The target is ribonuclease P protein component 2 from an unclassified Candidatus Bathyarchaeota archaeon: MPVRGIRRRYLLFNVSTESTPPEKAIWETLRDSILTLYGSKGLSLIDPNLIEYNVETRNGIVRCTHDTERFLRASLASIVNISCTPAAVRIQRTSGTIKALRKKAGIEKPKKEARS

The starting binder is a nanobody: QVQLVETGGGLVQAGGSLRLSCAASGRTSSILIMAWFRQAPGTEREFVALITRGGRTSYADSVKGRFVISRDNDKNMAYLQMNSLKSEDTAIYYCGAIAEIRYVPFDDSEGYDYWGQGTQVTVSS

Structure prediction before any mutation:
Amino acid sequence: MPVRGIRRRYLLFNVSTESTPPEKAIWETLRDSILTLYGSKGLSLIDPNLIEYNVETRNGIVRCTHDTERFLRASLASIVNISCTPAAVRIQRTSGTIKALRKKAGIEKPKKEARS
Amino acid sequence: QVQLVETGGGLVQAGGSLRLSCAASGRTSSILIMAWFRQAPGTEREFVALITRGGRTSYADSVKGRFVISRDNDKNMAYLQMNSLKSEDTAIYYCGAIAEIRYVPFDDSEGYDYWGQGTQVTVSS
Repeated sequence: MPVRGIRRRYLLFNVSTESTPPEKAIWETLRDSILTLYGSKGLSLIDPNLIEYNVETRNGIVRCTHDTERFLRASLASIVNISCTPAAVRIQRTSGTIKALRKKAGIEKPKKEARS
Repeated sequence: QVQLVETGGGLVQAGGSLRLSCAASGRTSSILIMAWFRQAPGTEREFVALITRGGRTSYADSVKGRFVISRDNDKNMAYLQMNSLKSEDTAIYYCGAIAEIRYVPFDDSEGYDYWGQGTQVTVSS
């Protein structure tokens, strides 16, 4: 749980690619992009969290601190491949809460799923 | 188009404390990150501490627990409270600011758009 009083930003994004990368690959690519551009201190300050990712639609939601959103945007924009396959990340919407983000984008709350 | 001016340097005995100030003027609303770096003779400029616009901080391992960076956005000031000073802390301290998005780590001086002229800190044993 984030510390109370820290303002957050949520970014809805889509991955354009010919493959179907799993959530783990999306997260690792995003984290590694931040590390490459901004180092471990940048990663700590941006404090990214991949809230959700739908493998079929390639839509996802990533959280960061509100005063580092521009650095997260740059990190996403720098991605040119995922698992050695060409890919691009497009930011579709941003919001201060997940609820508002889903409302603006017209997306459903994800269903709870058992771990398999 | 941002100007930075450091003050507060001086001579202090080991174990003592000193507070540095950095005053920003000009287009200060563009500043995303303010930081302190230091440079001792014969060395490269070394990262000390940074603070984001929202007050998040990061420190070099060598100063963590001894130095505290803070920021007053209304006065366009950043401060570095230096406690438990050691002879190894002797250096010129520079205030820096990031105002443009670059692809450079936050602890790398090449990512900073503006610099002050520096203030000398000398820690005597």

The site spans the target's helical residues Leu37, Tyr38, Lys41, Gly42, Leu45, Ile46, Arg70, Phe71 and Ala74, with nearby strand and loop residues including Ile6, Arg7 and Thr65 to Thr68. Numbering is sequential along each chain, with no antibody scheme. All structures and binding outcomes here are computed, not measured.

The first round makes four swaps in the binder: Arg56→Asn, Tyr103→Trp, Phe106→Tyr and Asp107→Pro. In CDR2, Arg56 hydrogen-bonds to the target's Ser44 backbone and lies against Leu45. In CDR3, Tyr103 touches target Leu37 and Ala74, Phe106 sits among Tyr38, Gly42, Leu45 and Phe71, and Asp107 meets Lys41. My read of the prediction is a probable large loss in affinity. No reliable pose emerges, so no swap can be singled out, and the starting design stays.

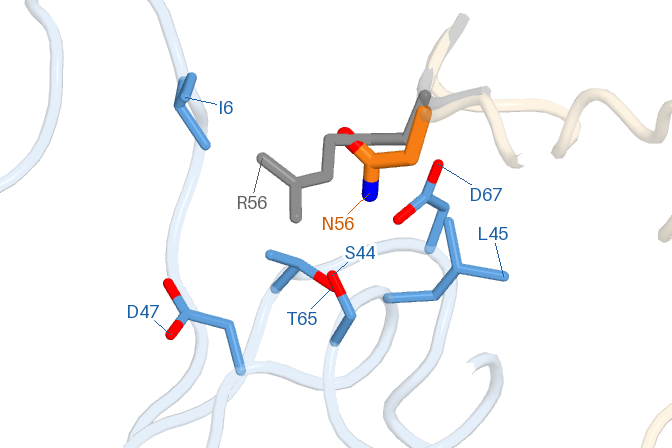
Arg56→Asn overlaid on the earlier pose near target Ser44, Leu45 and Asp67, with the old side chain gray, the new one orange and target residues blue. Dashes in these pictures mark polar contacts in a single prediction; the text follows the consensus of the predictions, so the two can differ.

Next come Leu32→Phe, Gly55→Ser and Phe106→Arg. Leu32 in CDR1 rests on target Phe71, Gly55 in CDR2 grazes Asp67, and Phe106 occupies its largely hydrophobic patch. In silico, these swaps should lower affinity sharply. The binding position becomes uncertain. Burying arginine's charge in that patch is a plausible cost, though it is not tested alone.

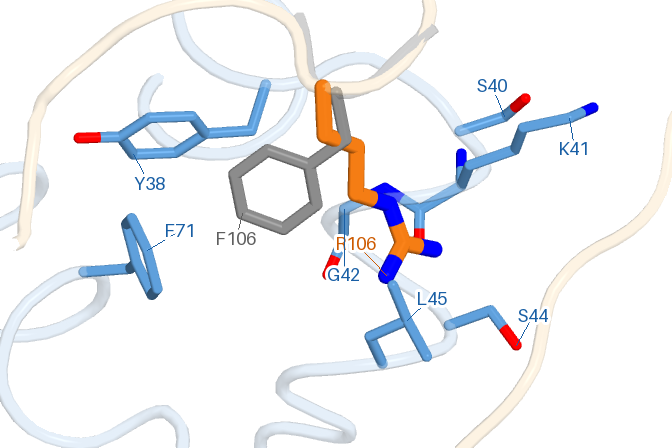
Phe106→Arg overlaid on the earlier pose among target Tyr38, Gly42, Leu45 and Phe71.

Another round combines Leu32→Phe, Thr52→Arg and Phe106→Leu. Leu32 and Phe106 share target Phe71, while Thr52 in CDR2 touches Leu45 and hydrogen-bonds to Asp67. The combination is expected to weaken binding greatly. Again the model settles on no pose. Arginine may be too long for the threonine's space, and leucine may underfill the phenylalanine's.

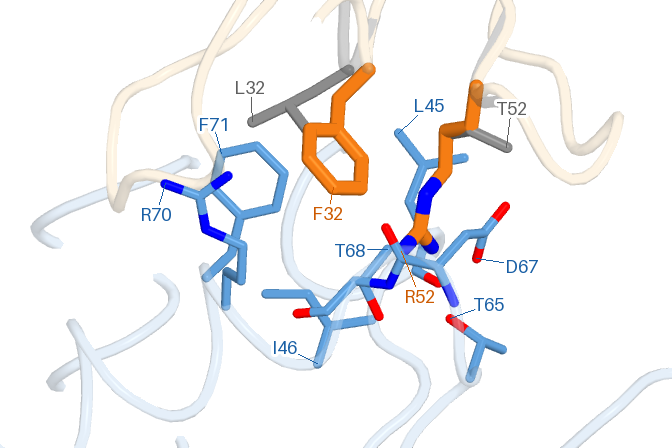
Thr52→Arg and Leu32→Phe overlaid on the earlier pose near target Leu45, Asp67 and Phe71.

Asp107→Pro now appears alone, replacing a side chain that lies against target Lys41. After this swap, the binder is predicted to bind much more loosely, with no dependable pose. Proline removes a charge and a backbone NH and may distort CDR3. This swap could by itself account for the first round's result.

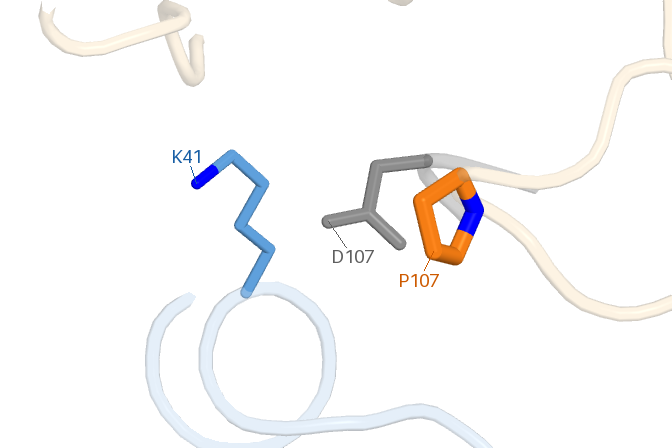
Asp107→Pro overlaid on the earlier pose beside target Lys41.

Gly54→Glu adds a side chain in CDR2, where glycine offers only a backbone hydrogen bond to target Asp67. The modelled complex is likely tighter than with the best design so far. Glu54 keeps that bond, forms a salt bridge with target Arg7, hydrogen-bonds to His66 and lies against His66 and Asp67. These gains seem to outweigh the nearby negative charge of Asp67. The swap is carried forward.

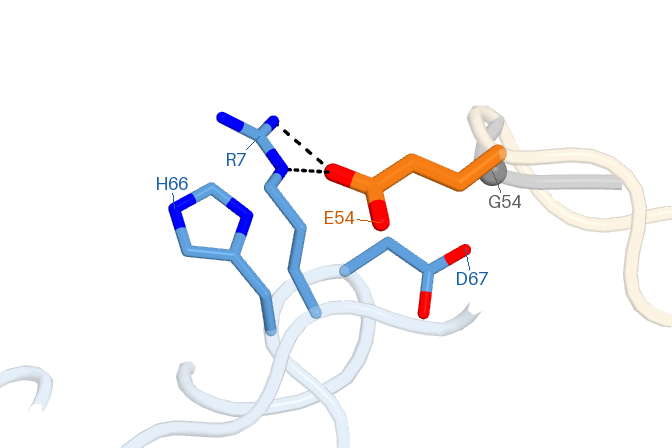
Gly54→Glu with target Arg7, His66 and Asp67.

The following round brings Thr57→Ala, Ile101→Pro, Val104→Ala and Phe106→Trp. Thr57 in CDR2 only brushes target Leu45. In CDR3, Ile101 touches target Arg70 and Phe71, Val104 pairs backbone to backbone with Leu37, and Phe106 covers the hydrophobic patch. As modelled, this variant may well bind more tightly than the best design so far, and all four swaps are kept.

Trp106 extends the old contacts to target Ile46 and Thr68 and bonds to the Tyr38 backbone. Pro101 adds target Ala74 and its own backbone bond to Tyr38, while Ala57 and Ala104 behave like their predecessors. Binder Arg56 trades its bond to target Ser44 for a salt bridge with Asp67, and binder Arg53 and Ser58 gain bonds to Asp67 and Lys41, respectively. Fuller coverage of the patch may help, but the credit belongs to the set.

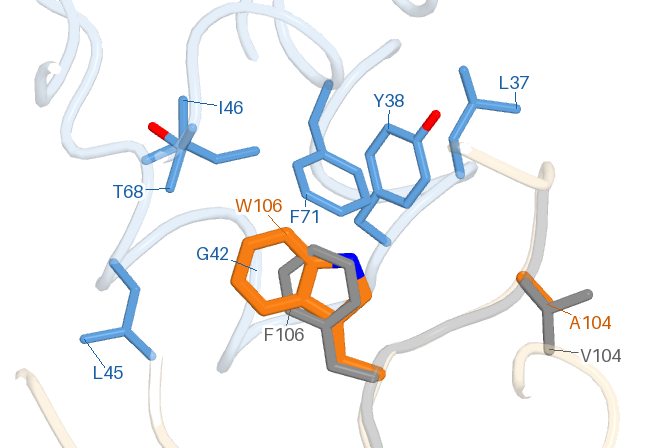
Phe106→Trp and Val104→Ala with target Leu37, Tyr38, Leu45, Ile46 and Phe71.

Arg56→Val, Arg102→Ser and Pro105→Leu follow. Arg56 now lies along target Ile6, Leu45 and Thr65, hydrogen-bonding to the latter two and pairing with Asp67. In CDR3, Arg102 makes a backbone bond to target Tyr38, and Pro105 skims Leu37 to Gly39. The prediction reads as a probable steep drop in affinity. No clear pose remains, though valine could hardly replace arginine's polar network.

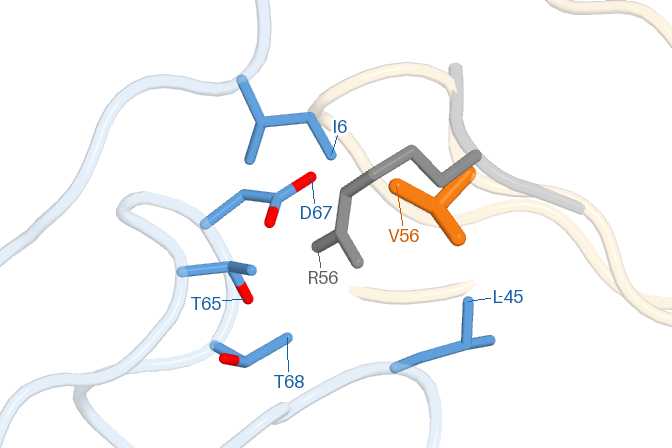
Arg56→Val overlaid on the earlier pose near target Ile6, Leu45, Thr65 and Asp67.

The next swaps are Leu50→Trp, Glu54→Ile and Tyr103→Phe. Leu50 in CDR2 touches target Lys41, and Glu54 engages Arg7 and His66. Tyr103 lies on target Leu37, Ala74 and Ser78 and bonds to the Ala74 backbone. In silico, affinity should fall a long way. The model cannot place the binder reliably. Isoleucine cannot form the salt bridge, and tryptophan may crowd the interface.

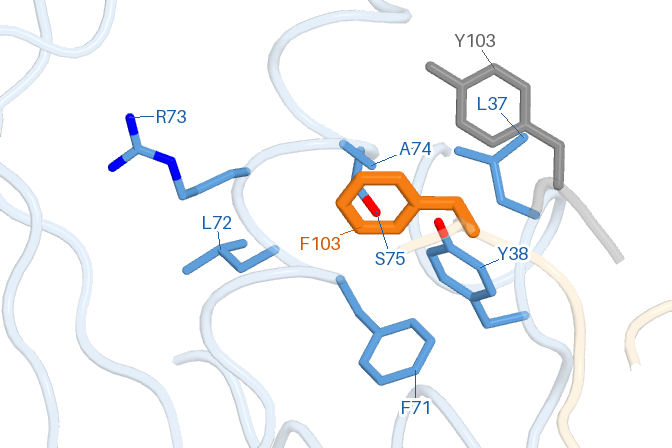
Tyr103→Phe overlaid on the earlier pose near target Leu37, Tyr38 and Ala74.

Ile33→Leu, Pro101→Lys and Tyr103→Ser come together. Ile33 in CDR1 touches target Phe71, Pro101 meets Tyr38, Arg70, Phe71 and Ala74, and Tyr103 spans Leu37, Ala74 and Ser78. These swaps are expected to weaken binding considerably. Leu33 keeps its contact, but Lys101 retains only target Ala74, Ser103 hardly reaches the target, and binder Arg56 loses its bonds to Thr65 and Asp67. A flexible, positive lysine probably suits the surface beside target Arg70 poorly.

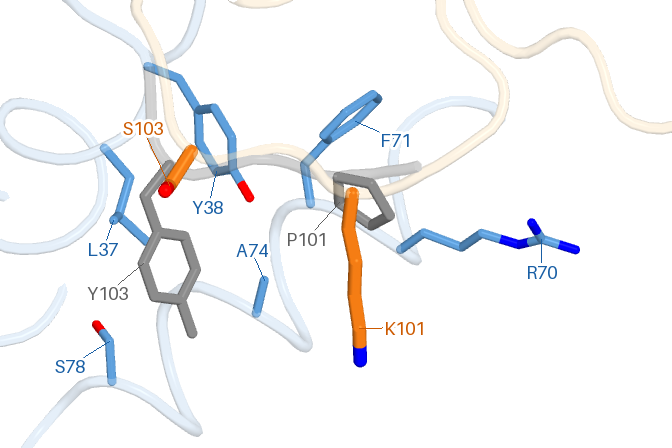
Pro101→Lys and Tyr103→Ser with target Leu37, Tyr38, Arg70, Phe71 and Ala74.

Then come Leu32→Thr, Arg56→Lys and Pro101→Ile. Leu32 and Pro101 both rest on target Arg70 and Phe71, and Arg56 holds its network around Thr65 and Asp67. Afterwards, the binder is predicted to bind far more loosely. The pose shifts, and Thr32 gains a bond to target Arg70, but Ile101 loses Tyr38 and Ala74. Lys56 reaches only target Ser44 and Leu45, suggesting that charge alone cannot stand in for arginine's branched hydrogen-bonding tip.

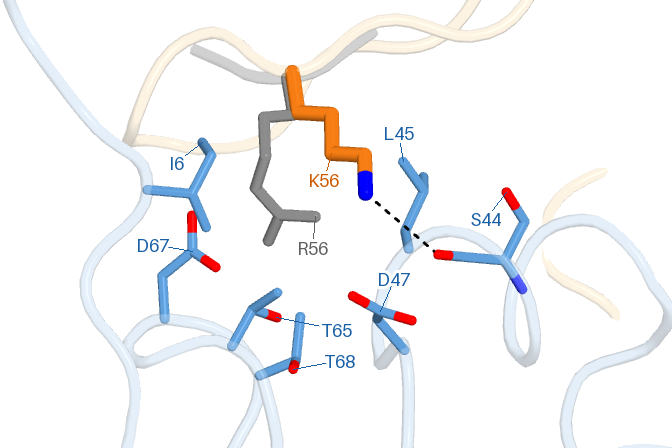
Arg56→Lys with target Ser44, Leu45, Thr65 and Asp67.

Arg56→Lys returns with Tyr103→Gln, Ala104→Leu and Asp107→Glu. Arg56 pairs with target Asp67, Tyr103 and Ala104 meet Leu37, and Asp107 touches Lys41. The modelled complex is likely much looser than with the best design so far. With no trustworthy pose, contacts cannot explain this, though Lys56 is again a suspect.

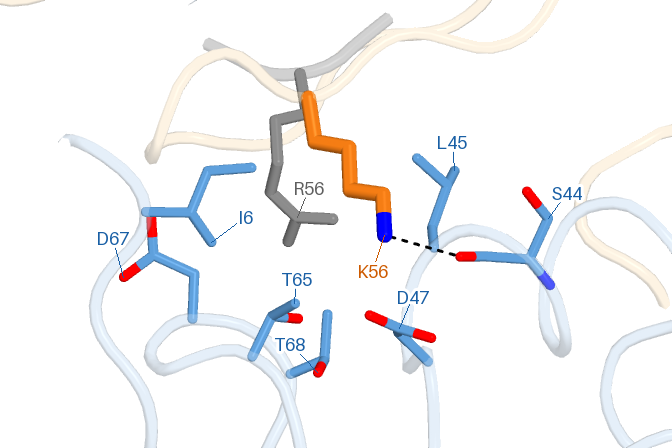
Arg56→Lys overlaid on the earlier pose near target Leu45, Thr65 and Asp67.

Glu54→Ser, Ser58→Trp, Glu100→Trp and Asp107→Ala form another round. Glu54 and CDR3's Glu100 make salt bridges with target Arg7 and Arg70, respectively. Ser58 in CDR2 hydrogen-bonds to target Lys41, which Asp107 also touches. By prediction, this variant may well bind far less tightly than the best design so far. Ser54 bonds to target Asp67 but misses Arg7 and His66, Trp100 finds no lasting contact, and Trp58 and Ala107 still touch Lys41. Losing both salt bridges is a likely cause.

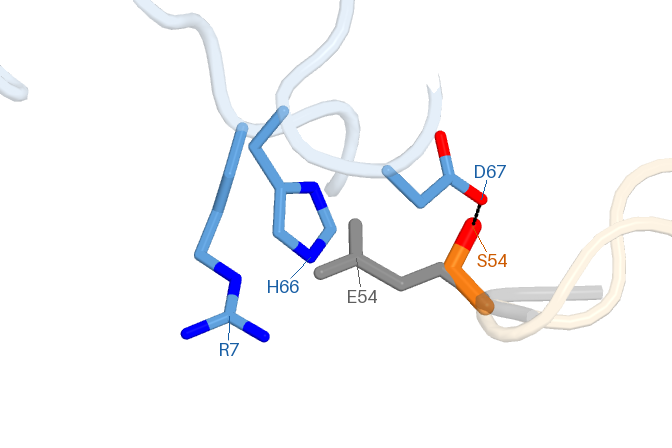
Glu54→Ser with target Arg7, His66 and Asp67.

Next are Leu32→Lys, Thr52→Leu, Arg56→Gln and Ala104→Leu. Leu32 lies on target Arg70 and Phe71, Thr52 and Arg56 both bond to Asp67, and Ala104 pairs with the Leu37 backbone. My read of the model is probably a heavy loss in affinity. Leu104 keeps its backbone bond, but neither Leu52 nor Gln56 bonds to target Asp67, and Lys32 puts a positive charge beside Arg70. Lost polar partners and repulsion may both contribute.

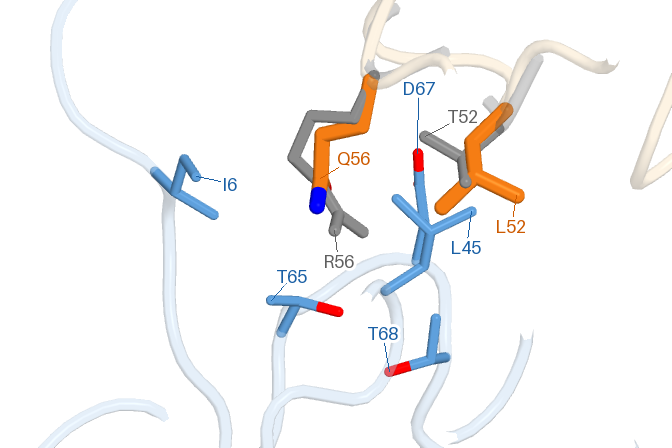
Arg56→Gln and Thr52→Leu with target Ile6, Leu45, Thr65 and Asp67.

Ser58→Ala, on its own, removes the hydroxyl that bonds to target Lys41. In silico, it should leave affinity about the same. Ala58 still touches that lysine, and although binder Tyr59 also loses its backbone bond to it, binder Asp107 gains a salt bridge there, perhaps compensating. Ser58 is retained.

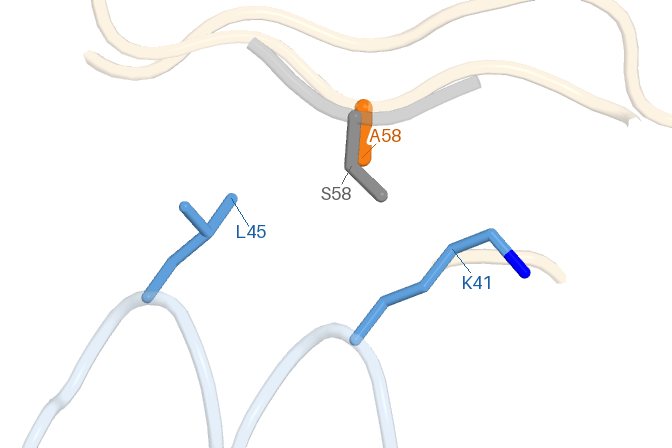
Ser58→Ala with target Lys41 and Leu45.

Tyr103→Pro, Gly111→Ala and Asp113→Gln all fall in CDR3. Tyr103 contacts target Leu37, Ala74 and Ser78, while the other two have no persistent contact. The swaps are expected to improve binding, and all three are kept. Pro103 only grazes target Leu37, and Ala111 and Gln113 stay off the target. Binder Ala99 gains a backbone bond to target Arg70, but binder Pro101 and Arg102 lose theirs to Tyr38. The contacts do not explain the gain; a loop better held in its bound shape is one possibility.

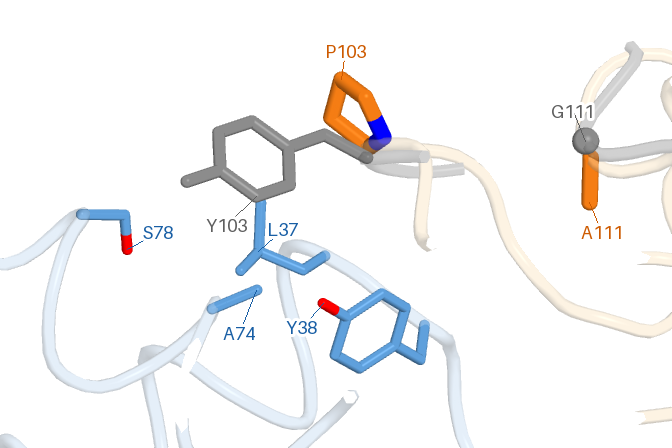
Tyr103→Pro and Gly111→Ala with target Leu37, Tyr38, Ala74 and Ser78.

Ile33→Val, Arg53→Lys, Pro105→Ala and Trp106→Gln are tried on this design. Ile33 touches target Phe71, Arg53 in CDR2 makes a backbone bond to Asp67, Pro105 skims Leu37 to Gly39, and Trp106 fills the hydrophobic patch. After these swaps, the binder is predicted to bind much more loosely. No convincing pose survives. Replacing the large ring with polar glutamine is a likely contributor, and the set is dropped.

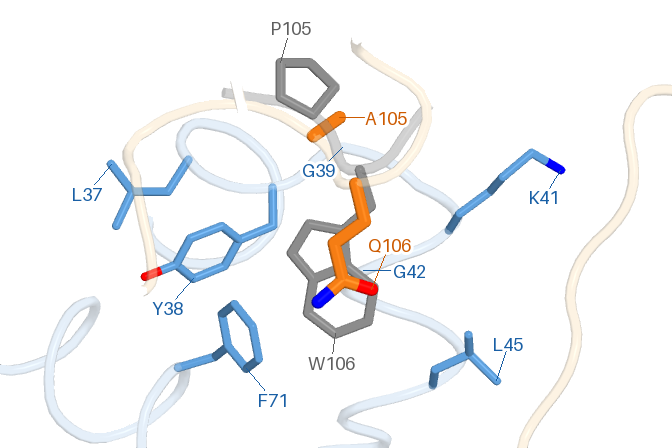
Trp106→Gln and Pro105→Ala overlaid on the earlier pose near target Tyr38, Gly42, Leu45 and Phe71.

The best design overall carries Gly54→Glu, Thr57→Ala, Ile101→Pro, Tyr103→Pro, Val104→Ala, Phe106→Trp, Gly111→Ala and Asp113→Gln. It has a confidently modelled interface and is predicted to bind far better than the start: QVQLVETGGGLVQAGGSLRLSCAASGRTSSILIMAWFRQAPGTEREFVALITREGRASYADSVKGRFVISRDNDKNMAYLQMNSLKSEDTAIYYCGAIAEPRPAPWDDSEAYQYWGQGTQVTVSS

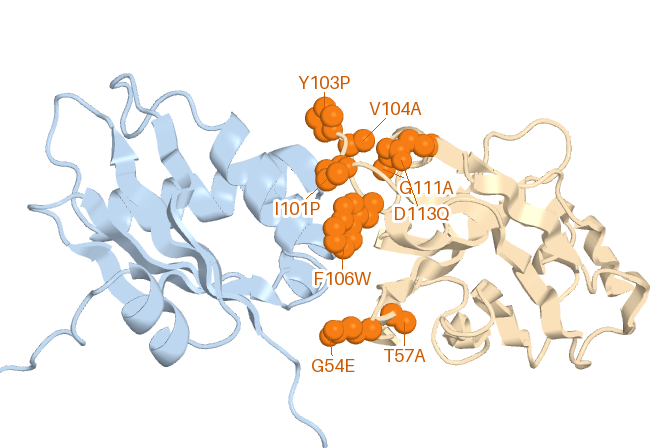
The whole final complex, with the target pale blue, the binder pale orange and side chains that differ from the start as orange spheres.

For this target, the predictions favor a large aromatic side chain at binder position 106, covering target Tyr38, Gly42, Leu45, Ile46 and Phe71. Nonpolar binder residues Leu32, Ile33 and Pro101 surround target Phe71, and binder position 104 bonds to Leu37 through its backbone. On the polar side, they favor binder Glu54 reaching target Arg7 and His66, with binder Thr52 and Arg56 bonding to Asp67. The binder's Ser58 hydroxyl and Tyr103 ring appear dispensable.

The predictions argue against proline at binder position 107. Less certainly, since these swaps come only in groups, they disfavor replacing Arg56, small or polar side chains at 106, removing the acids at 54 and 100, and placing lysine near target Arg70.